Swaps in an antibody Fv against a Roseburia protein

The target is the large polyvalent protein-associated domain-containing protein from Roseburia: MSNNFIDEVCDNMHGIEYKYDLLARMDQDCKYYLQHPHEKHLWAGNVEEHIEDMKKIYNSFPDEGKPEWLSMEEIETYEKEMKALTKKLTPEKENKTAVKKKLEQKGPKI

The starting Fv, with heavy (H:) and light (L:) chains each numbered sequentially, is: VH: EVQLQQSGAELVRPGALVKLSCKASGFTITDQFMHWVKQRPEQGLEWIGWIDADPDKAIYDPRFRGKASITADTSSNTAYLQLSSLTSEDAAVYYCATGDLTESFAMGYWGQGTTLTVSA VL: DIQMTQSPSSLFASLGGKVTITCKASQDINDFVAWFQHKPGKGPRLLIHYADDLQPGIPSRFSGSGSGRDYSFSISNLEPEDIATYYCLQGFALNTFGGGTKLEIK

The predicted pose of the binder on its target:
Amino acid sequence: MSNNFIDEVCDNMHGIEYKYDLLARMDQDCKYYLQHPHEKHLWAGNVEEHIEDMKKIYNSFPDEGKPEWLSMEEIETYEKEMKALTKKLTPEKENKTAVKKKLEQKGPKI
Amino acid sequence: EVQLQQSGAELVRPGALVKLSCKASGFTITDQFMHWVKQRPEQGLEWIGWIDADPDKAIYDPRFRGKASITADTSSNTAYLQLSSLTSEDAAVYYCATGDLTESFAMGYWGQGTTLTVSA
Amino acid sequence: DIQMTQSPSSLFASLGGKVTITCKASQDINDFVAWFQHKPGKGPRLLIHYADDLQPGIPSRFSGSGSGRDYSFSISNLEPEDIATYYCLQGFALNTFGGGTKLEIK
């Protein structure tokens, strides 16, 4: 579902201004994630898909139309840092299956 | 303590231009995104846009492109909303808002509002 | 452009009762929904974000739920201070407020 929507965005089916707007929102989500890592708050729902979607949108601009406020180098820096944070949190937080099972039985949504 | 202090009420003529300000304290505007929201009593709340003050990038609802211009001055820690070609439809209370560090759209902190009156 | 259809536009309720307000999006918005309280002369107050995450300091009698296109906001054990206009906001594609619900309590 999100892949089809991203393809539509890349093909300017929602307009060129929307393409810039979505990329800017996804850039902002990365900045928030690095301060408060919570994957469900990312537009794409997880780090891997979020970064891949950002790259796809960025690369869909012709060179002359690429935004001045974002570079591929910055996206790659986001990828490295966000993946490192996900690794750090996941092994320590989900050490036991029992903790996850307990949350599924009793807890509200995250 | 996060606070957003907005400029005072404005009375302007149709066709004129006005610039409203929102001074932040308790945080640096390059660390959070500043939103602007329009409120007319019978029209409810309308999101105008937001700005990332570094690198000074603003995003707008399509209804406000060409009407609104959002800028920021990092040296004074202040965001601005400029409205052009004013009509009676622009008469409203305007709010600035910022997030709570977890989501850009959440708008957890709000200014007190600025009333704009456009003389007919 | 995503439309947010908020219902009802106004309602009356009794102290101690419960009300539920709904917002329907014109497409799936993946829980990017916030709920605000707005009283005259004050800035709006964020109550709930990401569909059901209650803001710090907001009483637990406020709640949110939903998924996809359909979202609900409820207030239980109504108090006089709850007299206000309530708004949903989607944050999936830009931001769009719902039309608002004016709550009156008798």

All structures and outcomes here are computed predictions about the binding interface, not measurements.

1. Problem: Could lysine in place of H:Ile59, with tryptophan in place of H:Thr102, weaken the interaction with the target? Solution: Yes, it is predicted to weaken it greatly. In the starting design, H:Ile59 rests against target Asp21 and Ala24, and H:Thr102 against target His36. The mutant cannot be placed reliably on the target, so neither swap can be singled out. The starting design remains the running best.

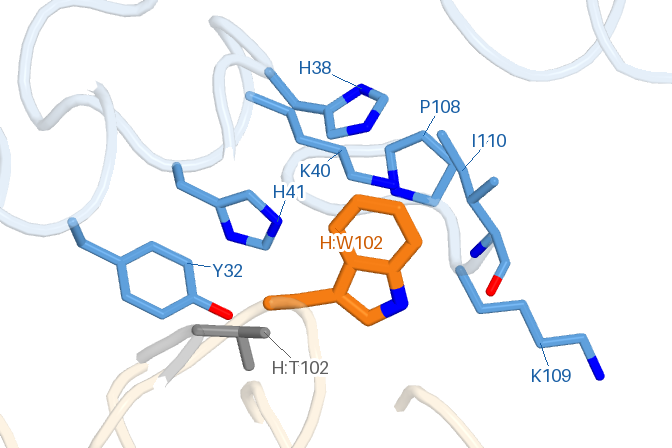
Tryptophan in place of H:Thr102 near target Tyr32, His38, Lys40 and His41, with the old side chain gray, the new one orange and target residues blue. In every panel, a dashed line is a polar contact in that particular model; a bond that most other predictions lack is treated as absent in the text.

2. Problem: Is it true that histidine in place of L:Tyr50, with tyrosine in place of L:Leu94, would leave binding unaffected? Solution: No, predicted binding rises. Leucine meets only target Asp21, whereas L:Tyr94 also hydrogen-bonds to it and lies against target Tyr18. L:His50 still touches target Lys40, but here loses the bond to its backbone and the contact with target His41. The gain plausibly comes from the new tyrosine, and both swaps enter the running best.

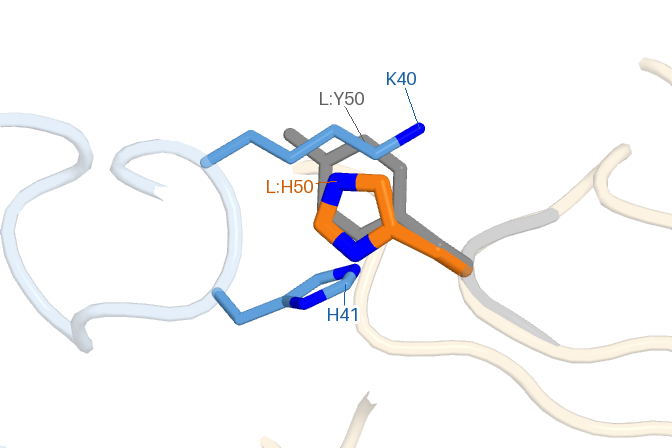
Histidine in place of L:Tyr50 near target Lys40 and His41, with the two binders overlaid.

3. Problem: What is the expected affinity change with glutamine in place of H:Gly26 and glutamate in place of H:Tyr109? Solution: A large predicted decrease. Neither original residue holds a lasting contact with the target, and the mutant's binding position is uncertain, so the contacts offer no explanation.

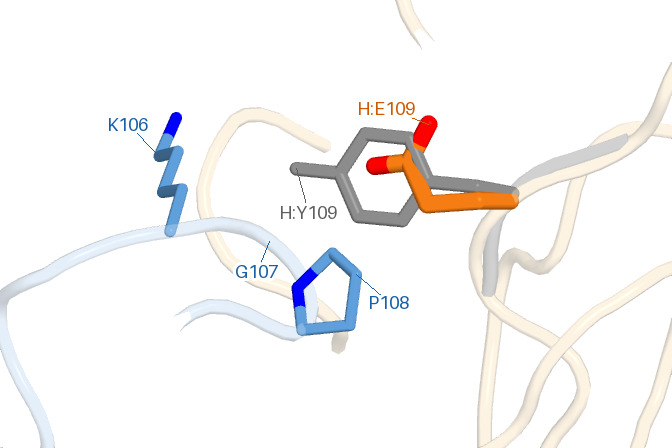
Glutamate in place of H:Tyr109, overlaid near target Lys106, Gly107 and Pro108.

4. Problem: Could leucine in place of H:Phe27, with tyrosine in place of L:Phe32, weaken the interaction? Solution: Yes, modelled binding falls sharply. L:Phe32 normally leans on target Trp43, while H:Phe27 has no regular target partner. No trustworthy arrangement emerges for the mutant, leaving open whether the added hydroxyl or the lost heavy-chain ring matters more.

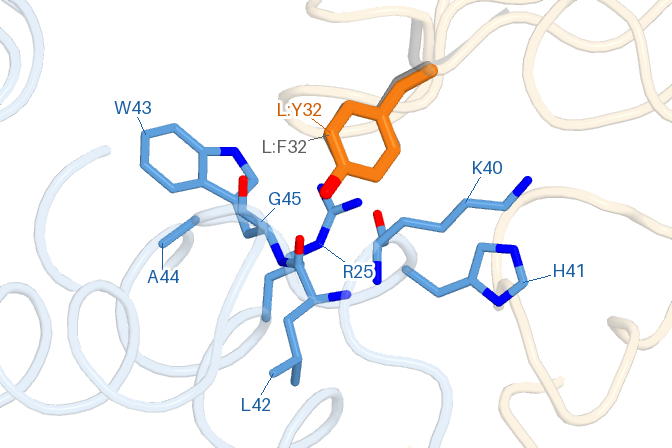
Tyrosine in place of L:Phe32, overlaid near target Arg25, His41 and Trp43.

5. Problem: Is it true that threonine in place of H:Gly26, with proline in place of H:Lys57, would leave binding unaffected? Solution: No, predicted binding drops steeply. H:Gly26 makes no consistent target contact, and H:Lys57 only grazes target Ala24. Both swaps restrict the backbone and might distort their loops, but the mutant complex is too uncertain to show this.

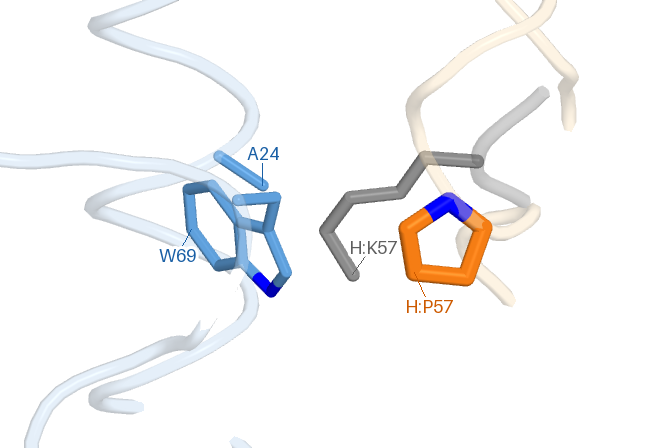
Proline in place of H:Lys57, overlaid near target Ala24 and Trp69.

6. Problem: What is the expected affinity change with leucine in place of H:Trp50 and asparagine in place of H:Glu103? Solution: A predicted increase. H:Leu50 gives up tryptophan's contact with target Arg25. Where glutamate presses against target His41, H:Asn103 only brushes it and target Tyr32. Meanwhile, H:Leu101 gains contact with target His36. Less bulk or charge may let CDR-H3, the third heavy-chain binding loop, settle better, though the two effects cannot be separated. Both swaps are carried forward.

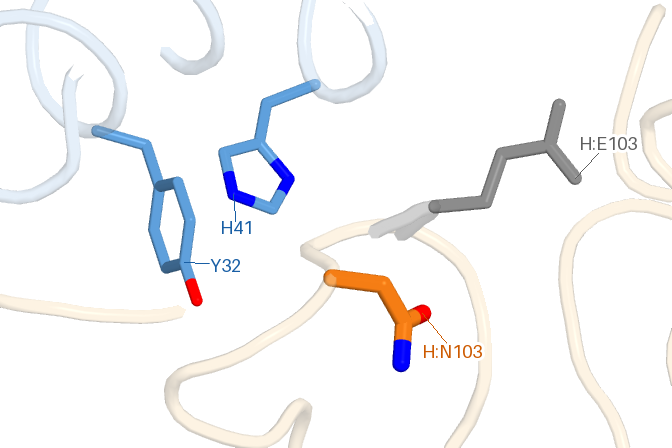
Asparagine in place of H:Glu103 near target Tyr32 and His41.

7. Problem: Could histidine in place of L:Asp28 weaken the interaction? Solution: Yes, a severe loss is predicted. The aspartate has no stable target contact, yet this swap alone leaves the Fv without a dependable placement. Direct contacts do not account for it.

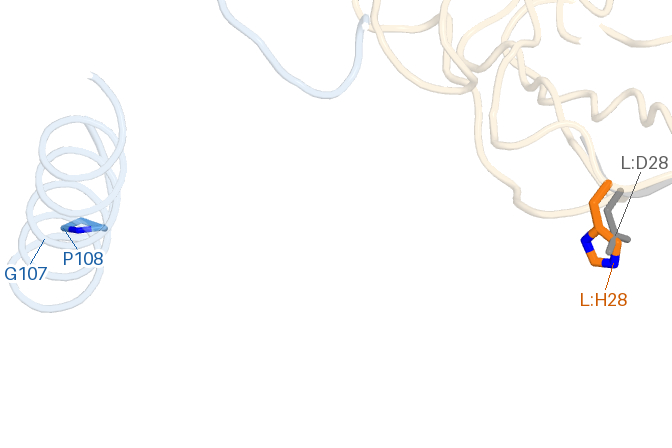
Histidine in place of L:Asp28 near target Gly107 and Pro108.

8. Problem: Is it true that aspartate in place of L:Phe32 would leave binding unaffected? Solution: No, computed binding drops. Ring contact with target Trp43 gives way to a salt bridge with target Arg25. The Fv shifts, bringing H:Phe105 against Arg25 but breaking hydrogen bonds from L:His50 to the target Lys40 backbone and from the L:Phe92 backbone to Arg25. The new charge pair apparently cannot repay these losses.

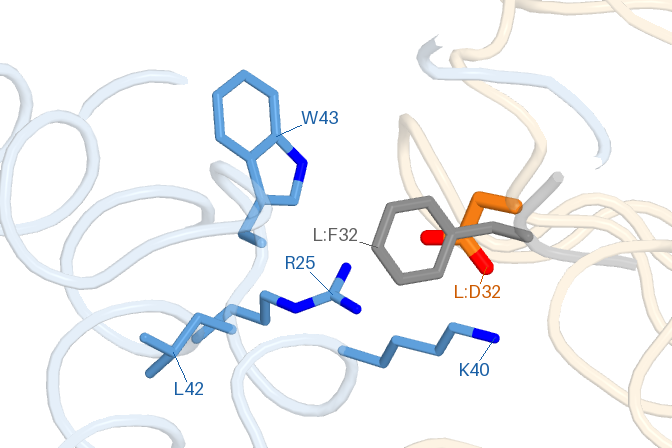
Aspartate in place of L:Phe32 near target Arg25, Lys40, Leu42 and Trp43.

9. Problem: What is the expected affinity change with valine in place of H:Lys57 and glutamate in place of H:Asn103? Solution: A large predicted decrease, with no credible bound arrangement. In the running best, H:Lys57 now forms a salt bridge with target Asp21 and touches Ala24, while H:Asn103 skims target Tyr32 and His41. Earlier designs accommodate that glutamate, so the lost lysine is the likelier cause, though unproven.

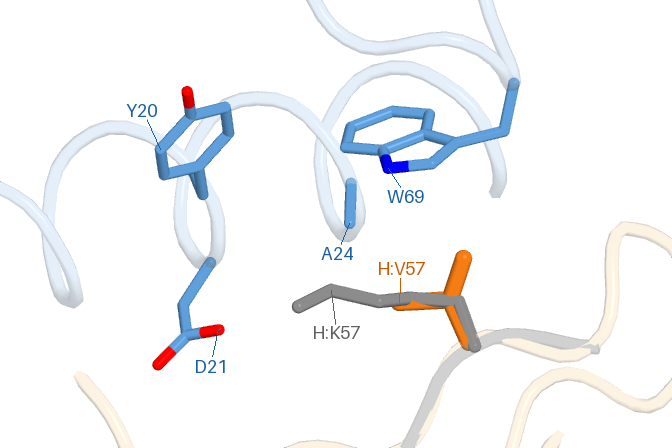
Valine in place of H:Lys57, overlaid near target Tyr20, Asp21, Ala24 and Trp69.

10. Problem: Could leucine in place of L:Asp28 weaken the interaction? Solution: Yes, it is expected to weaken it greatly. Neither side chain steadily engages the target, but the Fv moves: H:Phe33 leaves target Arg25, and H:Asp100 and H:Ser104 lose contacts with target Tyr32. Since histidine also fares badly here, the aspartate may help indirectly, through charge or loop shape.

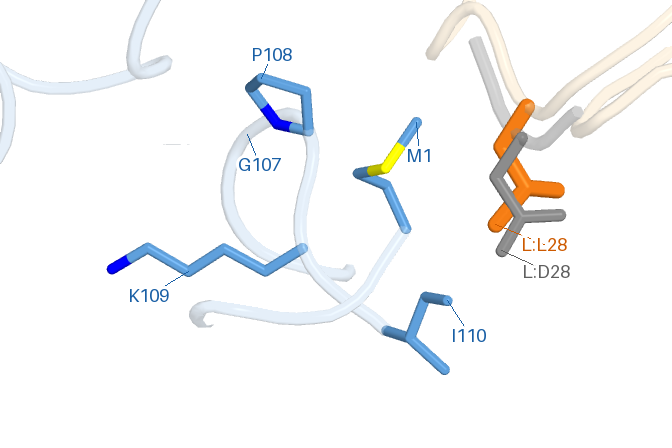
Leucine in place of L:Asp28 near target Met1 and Gly107 to Ile110.

11. Problem: Is it true that lysine in place of H:Pro55 would leave binding unaffected? Solution: No, modelled binding rises. Proline simply sits against target Trp69. Lysine keeps that contact, hydrogen-bonds to the Trp69 backbone and forms salt bridges with target Asp27 and Glu74, so a long, positive side chain seems to suit this acidic patch. Nearby, H:Lys57 reaches Trp69, and H:Asp54 trades a backbone hydrogen bond to target Lys31 for a salt bridge. L:Phe92 loses its backbone bond to target Arg25. This mutant becomes the running best.

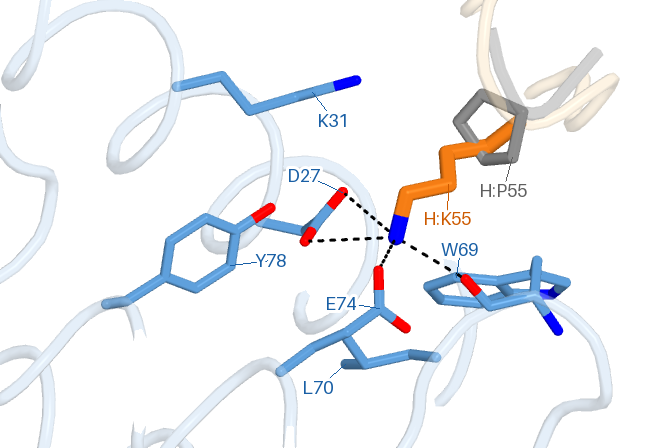
Lysine in place of H:Pro55 near target Asp27, Lys31, Trp69 and Glu74.

12. Problem: What is the expected affinity change with serine in place of H:Gly26 and tryptophan in place of L:Asp53? Solution: None to speak of is predicted. H:Ser26, like glycine, has no lasting target contact. L:Trp53 exchanges a salt bridge with target Lys40 for packing against Lys40 and His38, perhaps an even trade. Neither swap is kept.

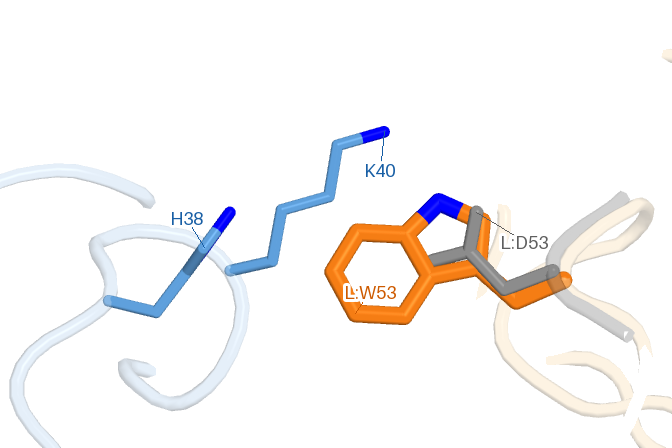
Tryptophan in place of L:Asp53 near target His38 and Lys40.

13. Problem: Could tyrosine in place of L:His50 weaken the interaction? Solution: Unlikely; predicted binding stays similar. Both rings lie against target Lys40 and hydrogen-bond to its backbone. Tyrosine also reaches target His41 and the Fv shifts, without net benefit. The running best keeps histidine.

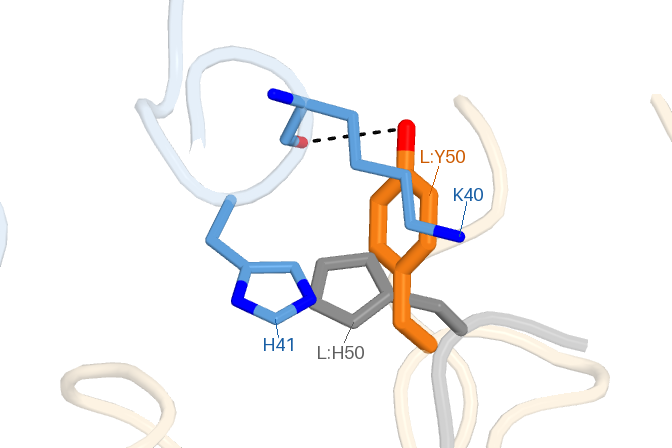
Tyrosine in place of L:His50 near target Lys40 and His41.

14. Problem: Is it true that tyrosine in place of L:His50, with leucine in place of L:Tyr94, would leave binding unaffected? Solution: No, predicted binding drops. L:Tyr50 again adds contact with target His41. L:Leu94 still touches target Asp21, but loses the hydrogen bond to it and the contact with target Tyr18. Because the first swap alone is neutral, the loss points to L:Tyr94, probably its ring and hydroxyl.

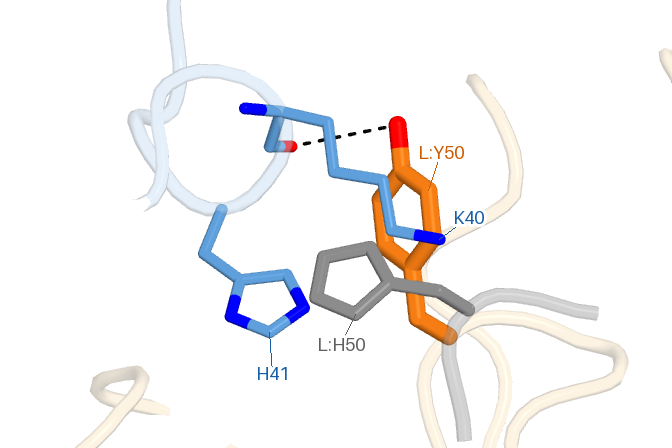
Tyrosine in place of L:His50 beside target Lys40 and His41.

15. Problem: What is the expected affinity change with tryptophan in place of H:Phe105? Solution: Essentially none is computed. The larger ring turns a glancing contact with target Arg25 into a fuller one, but the H:Asp31 backbone loses its hydrogen bond to target Gln28. These changes may cancel, and phenylalanine stays.

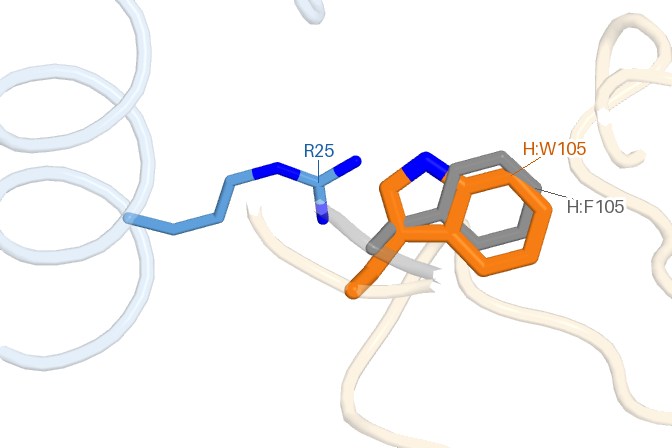
Tryptophan in place of H:Phe105 near target Arg25.

16. Problem: Could leucine in place of H:Ala58, with serine in place of H:Gly99, weaken the interaction? Solution: Yes, modelled binding is much weaker. Like their predecessors, H:Leu58 scarcely reaches target Asp21 and H:Ser99 has no regular target contact. The Fv shifts, however, parting H:Asp31 from target Gln28 and H:Phe33 from target Arg25. Although H:Thr102 gains packing against target Lys31 and Tyr32, H:Lys55 approaches the like charge of Lys31. The harm therefore seems indirect.

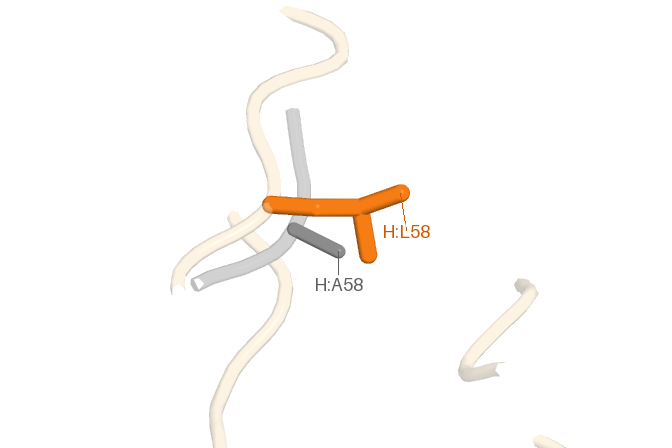
Leucine in place of H:Ala58, with the binders overlaid and no target residue close enough to draw.

17. Problem: Is it true that valine in place of H:Ile59, with glutamate in place of L:Tyr94, would leave binding unaffected? Solution: No, predicted binding drops sharply. H:Val59 preserves contact with target Asp21, whereas L:Glu94 loses tyrosine's packing and hydrogen bond and sets a negative charge beside that same aspartate. Despite new contacts with target Tyr20, Arg25 and His36, the H:Asp100 and H:Leu101 backbones lose their bonds to target Tyr32. Repulsion is a likely cause, though the glutamate is not tested alone.

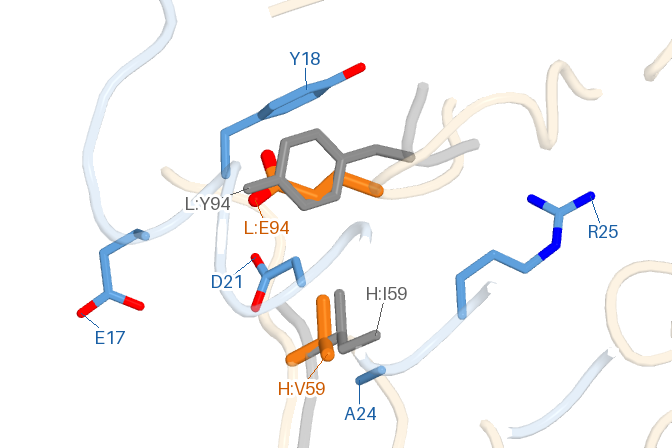
Glutamate in place of L:Tyr94 and valine in place of H:Ile59 near target Tyr18, Asp21 and Ala24.

18. Problem: What is the expected affinity change with proline in place of H:Gly99 and tyrosine in place of L:Gly91? Solution: Little or none is predicted. H:Pro99 adds only a faint touch on target Tyr32. L:Tyr91 keeps glycine's hydrogen bond to target Arg25, presumably because the backbone makes it. The running best is unchanged.

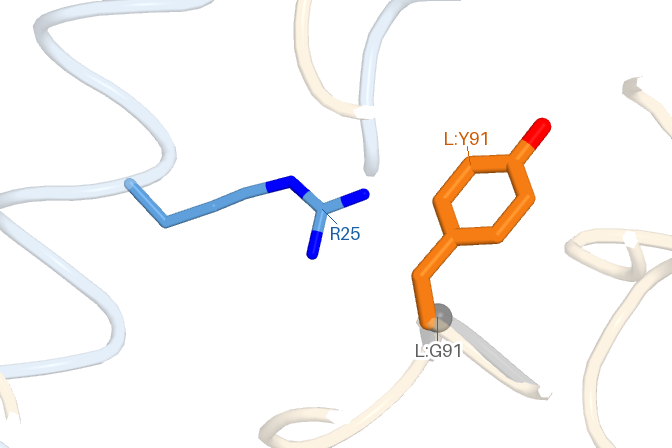
Tyrosine in place of L:Gly91 near target Arg25.

The best design overall is mutant 11, predicted to bind far better than the start, with a confidently modelled interface. It carries H:Leu50, H:Lys55, H:Asn103, L:His50 and L:Tyr94: VH: EVQLQQSGAELVRPGALVKLSCKASGFTITDQFMHWVKQRPEQGLEWIGLIDADKDKAIYDPRFRGKASITADTSSNTAYLQLSSLTSEDAAVYYCATGDLTNSFAMGYWGQGTTLTVSA VL: DIQMTQSPSSLFASLGGKVTITCKASQDINDFVAWFQHKPGKGPRLLIHHADDLQPGIPSRFSGSGSGRDYSFSISNLEPEDIATYYCLQGFAYNTFGGGTKLEIK

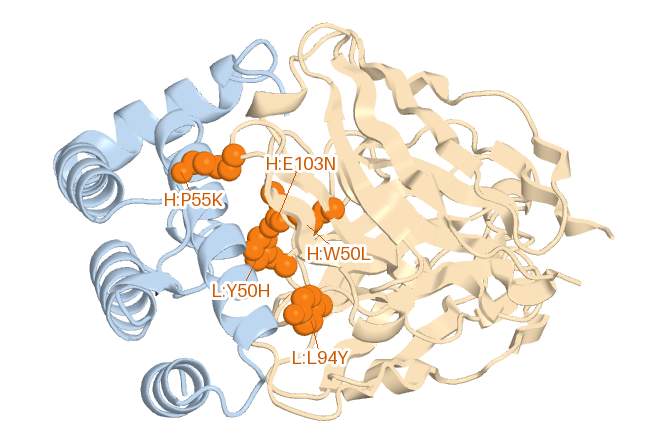
The whole final complex, with the target pale blue, the binder pale orange and side chains that differ from the start as orange spheres.

The predictions favor positive side chains facing this target's acidic patches: H:Lys55 at target Asp27 and Glu74, and H:Lys57 and H:Arg65 at target Asp21. They also favor a hydrogen-bonding aromatic residue, L:Tyr94, against target Tyr18 and Asp21. H:Lys55 and L:Tyr94 have the clearest individual support.

Elsewhere, the favored design sets the rings of L:Phe32 and L:Phe92 against target Trp43, and that of H:Phe33 against target Arg25 and Gln28. H:Asp52 and H:Asp54 pair with target Lys31, while the backbone from H:Asp100 to H:Asn103 holds target Tyr32. The region around target Lys40 appears more tolerant, accepting either L:His50 or L:Tyr50.

The predictions argue against an acid in place of L:Phe32 or, probably, L:Tyr94, and against replacing L:Asp28 despite its lack of target contacts. Losing H:Lys57 also looks risky, although it is tested only in paired swaps. Simply adding larger rings brings no predicted gain.